Researcher: This site mixes greasy and aromatic side chains with lysines and a glutamate, so a binder has to cover nonpolar surface without stranding polar groups. The target is a YokE-like PH domain-containing protein from Chryseobacterium, and the binder is a nanobody.

Target sequence: MKNIKPNFIEAKFRRSKLMLDKTKLWKTIDILKQQVISSKINLEYDEKELICFYNYDYWWLFTTKNLIVNDNKSLLYISLFEISKIDLPANIKNINHPEAYIDIYFQDKKVKLQLEKFSWPIMIEILKFVTPAKIIIK

Starting nanobody: QVQLVQSGGGLVQAGGSLRLSCAASVRISDLYGMGWYRQAPGKQRELVADIFYNGLTIYADSGKGRFTISRDNAKNTVYLQMNRLKPEDTAVYYCHATKGGPSGEQAWGQGTQVTVSS

Predicted complex (target, then binder):
């Protein structure tokens, strides 16, 4: 089990120098958006929020223990340790593609995670660091 | 304003090799990514390979296993090594870079012709 240190994750995120619109470090996200998310989740006492993607009815939050996904219909907690495989579909490579998705596999289940355009290289680096997952780029 | 100057290319027989180079006017460690696209006559520009700030590389299927992208931060240069070239690799090859900052603005090199004869 990896000991996730928030400072290392924040450093990895900031190193890209890319200013994303929807994907931000938790500590830099608008306070109203923080309140919306915080009102819907329960964290363990030693669990820290790290990185958030916010697109209104759809958002996800990485913490030091979980990936939490809100997809308009449900709120899903995915333990980082239980993520076994991550697939990048071939269209994520298309510079002109307006949307990006990755498939997150856990406990014989799959969830499609929406990523902001340009963010996938950052997120793959972070996911390699915080999960045991095998990452497959098709 | 990022300027990209390409070198390399030319005519080569099938099975041969070429190395393309792309020098940037800024430190490439400050760029989000750099890479190569190609365009054959009558076709759309397509990805060949990208390398990102964190060293992650991706390749289009058409060149996977034959092409290698690399960079030299000290020389502000990205390279595309193309081996076992085929006539269908004939195209104009364009270097590109994605800048950091709010827009993810892209810069393009002038293009270089690669022609693979059978």
């Amino acid at each position: 089990m990896k000991n996730i240190k928030p400072n290392f994750i924040e450093a990895k995120f900031r190193r890209s120098k890319l200013m994303l619109d929807k994907t931000k470090l938790w500590k830099t996200i608008d306070i109203l958006k923080q309140q919306v998310i915080s009102s819907k989740i329960n964290l363990e006492y030693d669990e820290k929020e790290l990185i958030c993607f916010y697109n209104y009815d759809y958002w996800w939050l990485f913490t030091t223990k979980n990936l939490i996904v809100n997809d308009n219909k449900s709120l899903l907690y995915i333990s980082l340790f239980e993520i076994s495989k991550i697939d990048l579909p071939a269209n994520i490579k298309n510079i002109n593609h307006p949307e990006a998705y990755i498939d997150i596999y856990f406990q014989d289940k799959k969830v499609k995670l929406q990523l902001e355009k340009f963010s996938w290289p950052i997120m793959i680096e972070i996911l390699k660091f915080v999960t045991p997952a095998k990452i497959i780029i098709k | 304003q990022v300027q990209l100057v390409q070198s390399g290319g030319g005519l080569v027989q099938a099975g041969g090799s070429l190395r393309l180079s792309c020098a940037a006017s800024v430190r490439i460690s400050d760029l989000y990514g750099m890479g190569w696209y190609r365009q054959a006559p009558g076709k759309q520009r397509e990805l060949v390979a990208d390398i990102f700030y964190n060293g992650l590389t991706i390749y289009a299927d058409s060149g996977k296993g034959r092409f290698t992208i690399s960079r030299d931060n000290a020389k502000n240069t990205v390279y595309l090594q193309m081996n076992r070239l085929k006539p269908e690799d004939t195209a104009v090859y364009y270097c590109h870079a994605t800048k950091g900052g709010p827009s993810g603005e892209q810069a393009w090199g002038q293009g270089t012709q690669v022609t693979v004869s059978s």

Modeller: All structures and binding effects here are computed, not measured. Numbering runs sequentially along each chain, without an antibody scheme.

Researcher: Y32I in CDR1, with T98D and G100E in CDR3: good idea or bad idea for binding?

Modeller: Bad idea; predicted binding drops sharply, and no reliable pose emerges. The binder's Tyr32 lies against target Ser16, Leu18, Phe118, Pro121 and Ile122 and hydrogen-bonds to the Phe118 backbone, while its Thr98 also touches Phe118. Removing the ring and adding two acids probably suits this greasy patch poorly, though the effects cannot be separated. The start remains the running best.

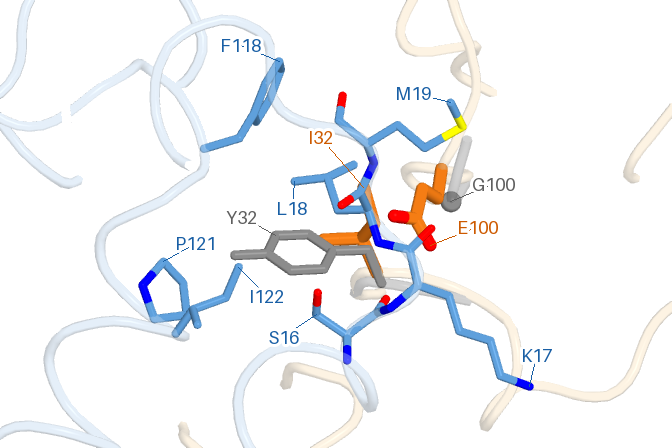
Y32I and G100E laid onto the earlier pose near target Leu18 and Phe118, with old side chains gray, new ones orange and target residues blue. The close-ups each come from a single predicted structure, whose polar contacts are dashed; the text follows the consensus of the predictions, so the two can differ.

Researcher: Is G100I alone likely to hurt the interaction?

Modeller: No, the predicted interaction stays about the same. The binder's Gly100 only grazes target Lys17 and Leu18, whereas isoleucine rests against Leu18. Meanwhile, binder Tyr32 and Tyr53 trade hydrogen-bond partners, so gains and losses may cancel. The substitution is not kept.

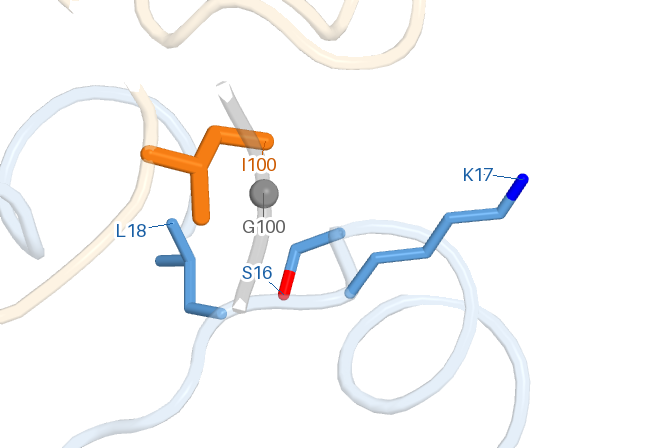
G100I beside target Ser16, Lys17 and Leu18.

Researcher: Does N54Y in CDR2, with S103I and G104F in CDR3, do anything to binding?

Modeller: Yes, it greatly weakens predicted binding, leaving no trustworthy pose. The binder's Asn54 hydrogen-bonds to target Glu125 and the Pro121 backbone, while the other two positions only brush the target. A bulky ring may be unable to reproduce those bonds, but any of the three could contribute.

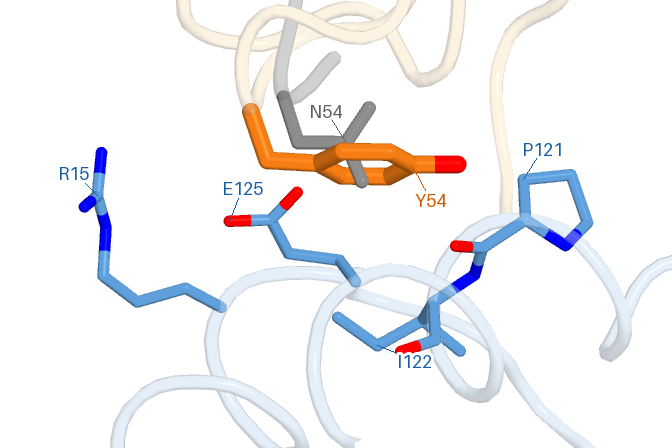
N54Y near target Pro121, Ile122 and Glu125.

Researcher: Assess whether Y53F in CDR2 damages binding.

Modeller: It does; predicted binding suffers. The binder's Tyr53 lies against target Arg15, Ser16 and Ile122 and hydrogen-bonds to Glu125. Phenylalanine keeps Ser16 and Ile122 but loses the other two contacts. Only the hydroxyl differs, which suggests this spot rewards a ring with a hydrogen-bonding tip.

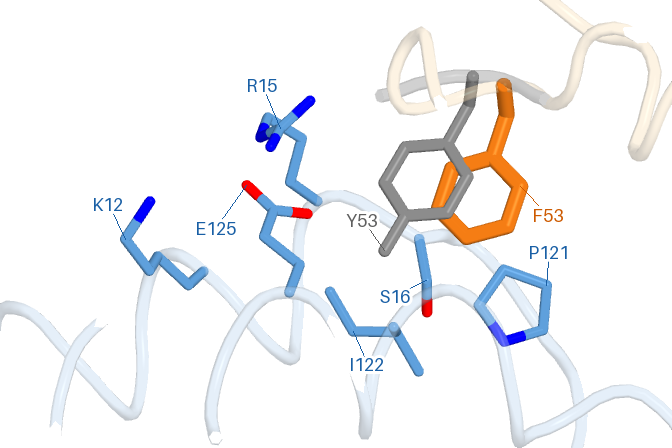
Y53F among target Arg15, Ser16, Ile122 and Glu125.

Researcher: Is F52L, next door, a good idea or a bad one?

Modeller: A bad one; predicted binding falls steeply, and the placement becomes uncertain. The binder's Phe52 sits against target Trp120 and Pro121. Leucine is still greasy, so the likely loss is the flat aromatic face, which suits both tryptophan and proline rings.

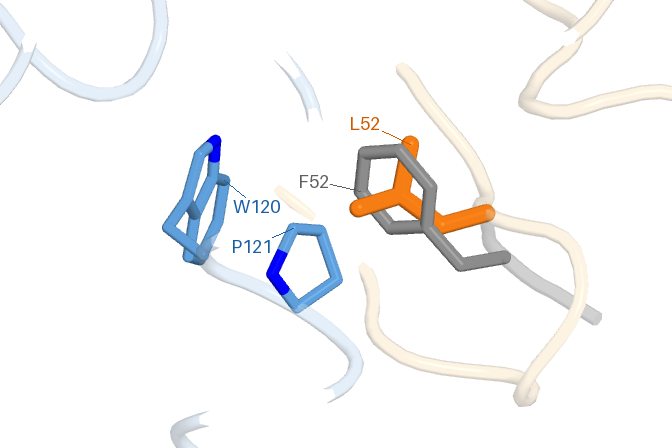
F52L beside target Trp120 and Pro121.

Researcher: Could Y59V, further along CDR2, hurt the interaction?

Modeller: Yes, it is predicted to hurt, and the pose is no longer dependable. The binder's Tyr59 hydrogen-bonds to target Lys93 through its backbone, which valine could also do. The contacts do not explain this loss.

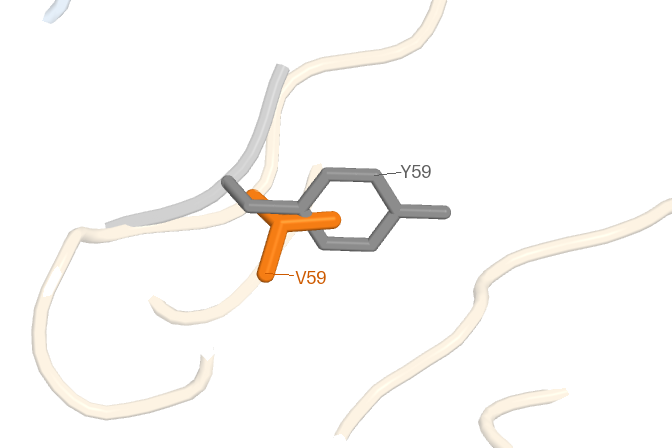
Y59V laid onto the earlier pose, with no target residue close enough to be drawn.

Researcher: Do F52S, Y53S and G101E together affect binding at all?

Modeller: Yes, they weaken predicted binding severely, with no convincing pose. Two serines replace the rings covering target Trp120, Pro121 and Ile122. In CDR3, the binder's Gly101 pairs backbone to backbone with target Lys17 and Met19, and glutamate might disturb that. Lost ring packing is a plausible cause, but it is not isolated.

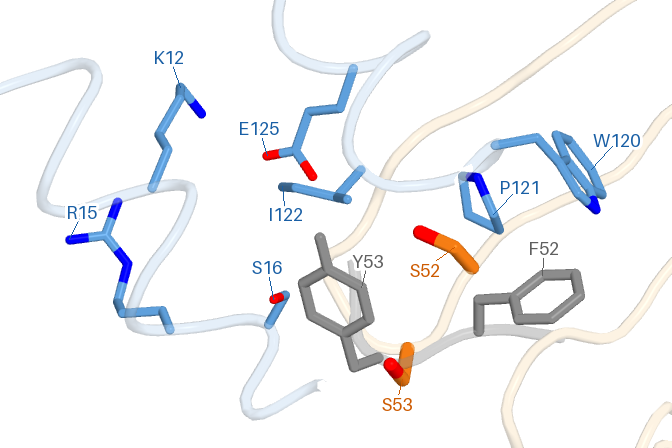
F52S and Y53S near target Ser16, Trp120, Pro121 and Ile122.

Researcher: Assess whether H96F, at the base of CDR3, does damage.

Modeller: It does; computed binding declines. The binder's His96 scarcely reaches target Ile95, and phenylalanine settles against it. However, binder Gly101 loses its backbone bond to target Lys17. The new contact may come at the cost of the loop's fit elsewhere.

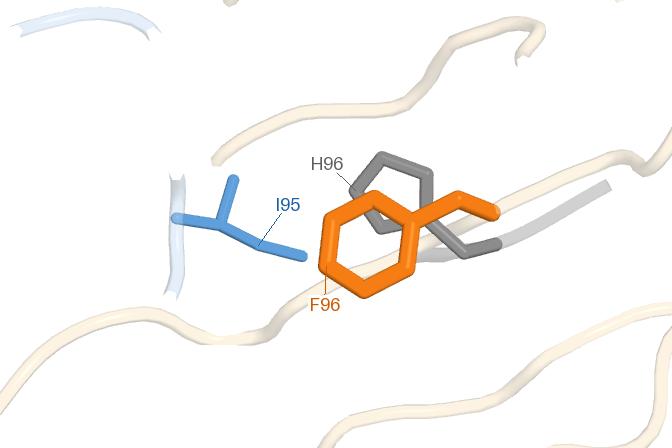
H96F beside target Ile95.

Researcher: F52S, Y53L and N54W: good idea or bad?

Modeller: Bad; predicted binding drops heavily, and no pose is credible. This removes the binder's ring against target Trp120, its hydroxyl toward Glu125, and its amide bridging Pro121 and Glu125. Tryptophan adds bulk, but presumably replaces none of those specific interactions.

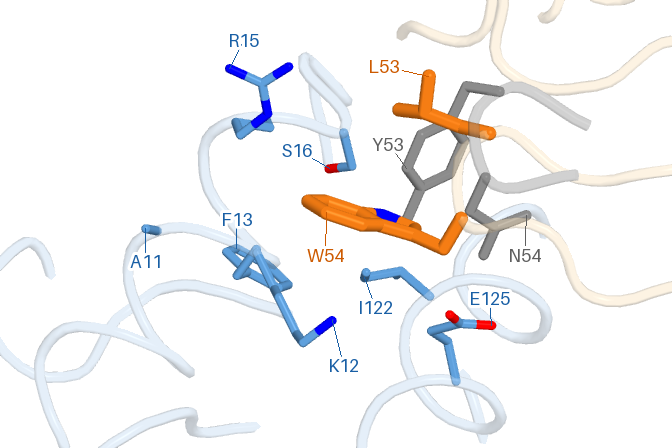
Y53L and N54W near target Arg15, Ser16, Ile122 and Glu125.

Researcher: Are F52A, Y59T and G101D likely to hurt?

Modeller: Yes, predicted binding is weaker, and the pose is in doubt. Alanine is probably too small to cover target Trp120 and Pro121. The other substitutions alter binder positions whose backbones bond to target Lys93, Lys17 and Met19, so the blame cannot be assigned.

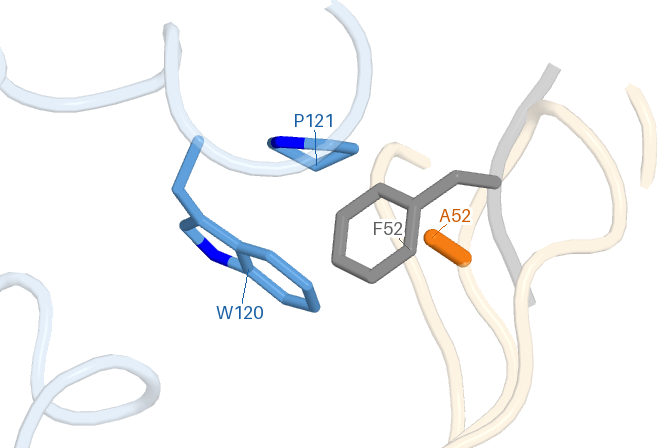
F52A beside target Trp120 and Pro121.

Researcher: Does Y53D do anything to binding?

Modeller: Yes, it weakens predicted binding greatly, more than phenylalanine does, and leaves no settled pose. Aspartate gives up the ring against target Ile122 and would put a negative charge near target Glu125. Lost packing and repulsion probably add together.

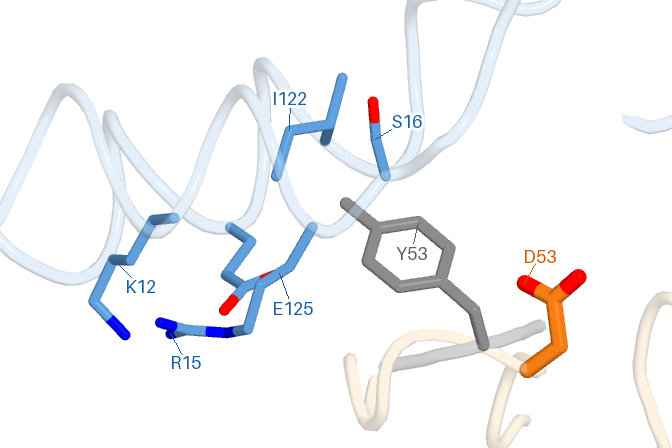
Y53D near target Arg15, Ile122 and Glu125.

Researcher: Assess whether Y32E, N54L and Y59G damage binding.

Modeller: They do; predicted binding suffers badly, without a reliable pose. Glutamate puts charge where the binder's Tyr32 meets target Leu18, Phe118 and Ile122. Leucine's side chain cannot hydrogen-bond to target Pro121 or Glu125, and glycine may loosen the backbone near target Lys93. Each is a possible cause.

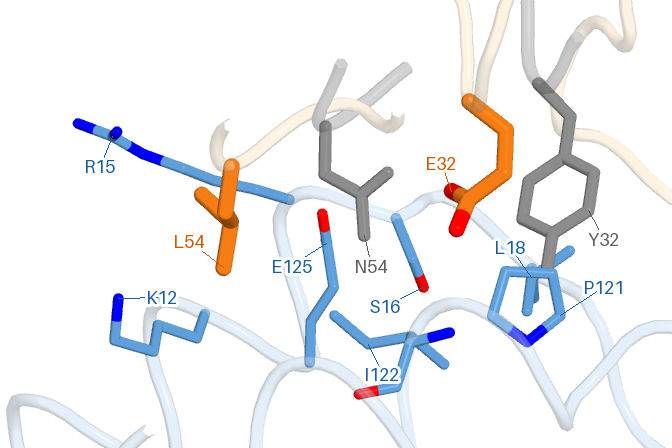
Y32E and N54L near target Leu18, Pro121, Ile122 and Glu125.

Researcher: Y59D, G101Y and S103G: good or bad for binding?

Modeller: Bad; predicted binding falls a long way, and the placement is unclear. Tyrosine may crowd the spot where the binder's Gly101 approaches target Lys17 and Met19. Binder Tyr59 contributes only a backbone bond and Ser103 barely meets target Phe118, so the contacts say little more. The start is still the running best.

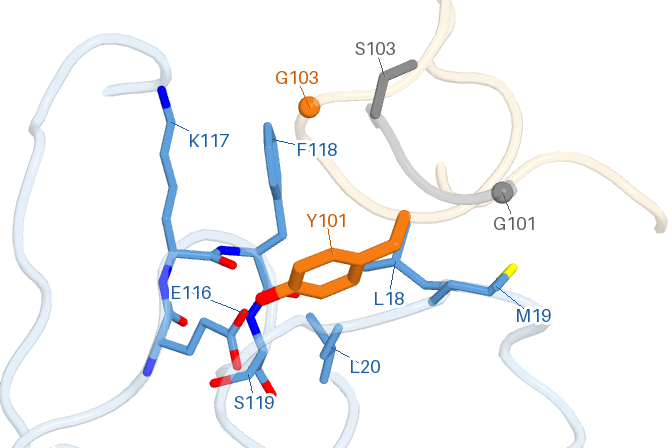
G101Y and S103G laid onto the earlier pose near target Met19, Lys117 and Phe118.

Researcher: Are F52Y, Y59P and G101S likely to hurt the interaction?

Modeller: No, they are predicted to help, and this candidate becomes the running best. The binder's Tyr52 keeps an aromatic face on target Trp120 and Pro121. Its Ser101 hydrogen-bonds to the target's Met19 backbone and touches Phe118. Its Pro59 has no steady target contact, so the old bond to Lys93 appears dispensable here.

The pose also shifts. Binder Tyr32 now hydrogen-bonds to target Trp120 instead of the Phe118 backbone, and hands its Leu18 contact to binder Tyr53. Less favorably, binder Tyr37 leaves target Ile95, and binder Arg27 nears the like charge of target Lys17. No single substitution can take the credit, and all three carry forward.

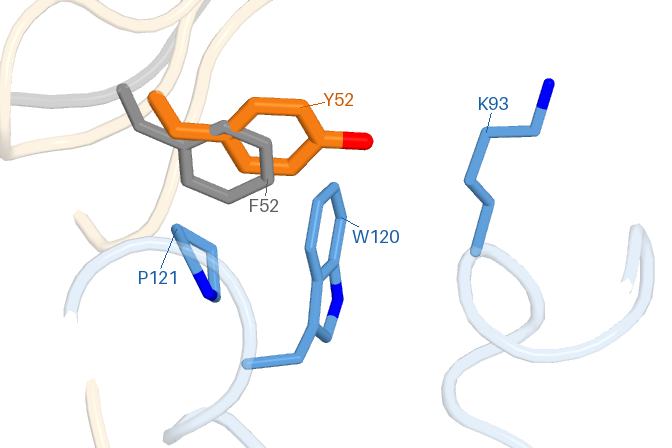
F52Y beside target Lys93, Trp120 and Pro121.

Researcher: On this background, does G100I do anything?

Modeller: Yes, it strengthens predicted binding and joins the running best. The binder's Gly100 has no steady contact here, but isoleucine lies against target Phe118. Binder Leu56 gains target Ile124, and the backbone of binder Pro102 bonds to target Lys117, while binder Ser101 and Gln106 lose their packing on target Phe118 and Ile95, respectively. This substitution is neutral on the starting design, where it meets target Leu18, so the shifted pose probably gives it a better partner.

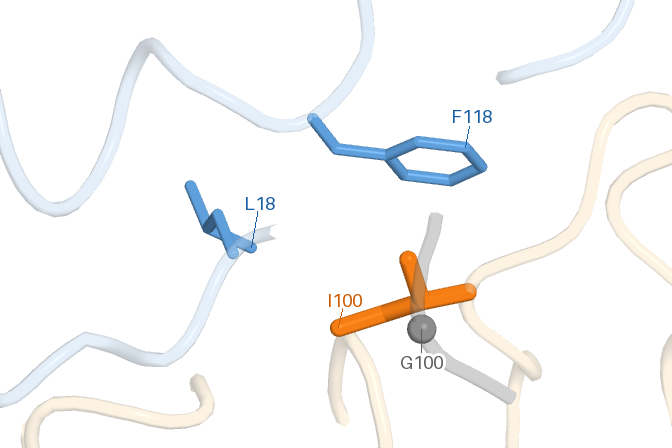
G100I near target Leu18 and Phe118.

Researcher: Assess whether N54H damages binding.

Modeller: It does; predicted binding suffers greatly, and no dependable pose remains. The binder's Asn54 touches target Pro121 and hydrogen-bonds to both its backbone and Glu125. Histidine can hydrogen-bond too, but its larger, rigid ring probably cannot match the amide's geometry. Asparagine stays.

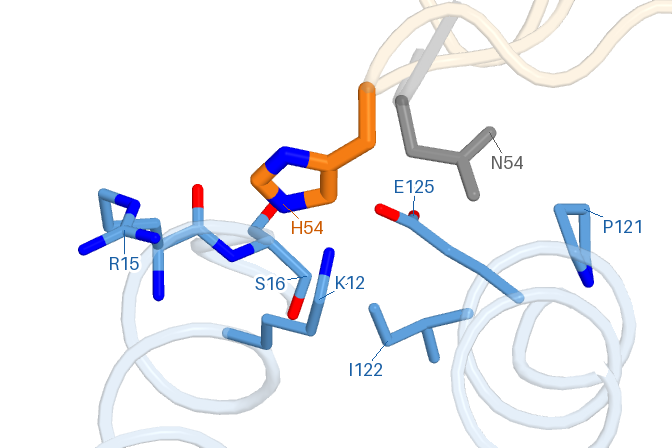
N54H near target Pro121, Ile122 and Glu125.

Researcher: Which candidate is best overall?

Modeller: The one carrying F52Y, Y59P, G100I and G101S. Its predicted binding is far better than the start's, although confidence in the modelled interface is only moderate.

Final sequence: QVQLVQSGGGLVQAGGSLRLSCAASVRISDLYGMGWYRQAPGKQRELVADIYYNGLTIPADSGKGRFTISRDNAKNTVYLQMNRLKPEDTAVYYCHATKISPSGEQAWGQGTQVTVSS

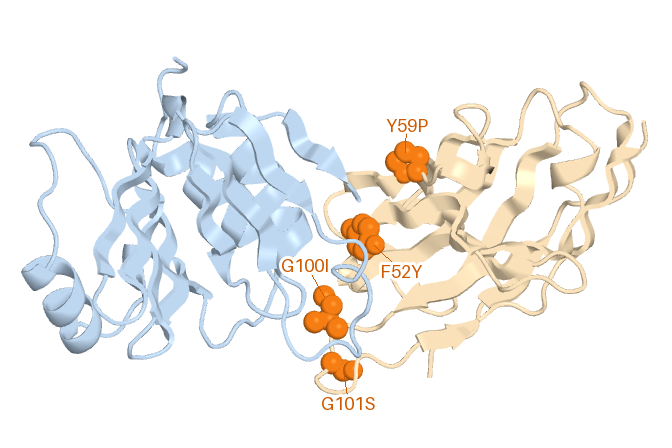
The final complex, with the target pale blue, the binder pale orange and side chains that differ from the start as orange spheres.

Researcher: What does this target want from a binder?

Modeller: The predictions favor rings around the target's Phe118, Trp120, Pro121 and Ile122. Binder position 52 does best with an aromatic against Trp120 and Pro121. Position 53 favors tyrosine, whose ring packs while its hydroxyl hydrogen-bonds, in the final pose to target backbone. Position 54 favors asparagine, bridging target Pro121 and Glu125. Binder Tyr32 both packs and hydrogen-bonds, though it is never changed alone.

Around that core, binder Leu56 and Ile58 supply nonpolar cover for target Trp120, and isoleucine at binder position 100 helps when it can reach target Phe118. The predictions argue against losing the rings at binder positions 52 and 53, putting an acid near target Glu125, enlarging binder Asn54, or adding a greasy contact at the expense of an existing backbone bond, as H96F does.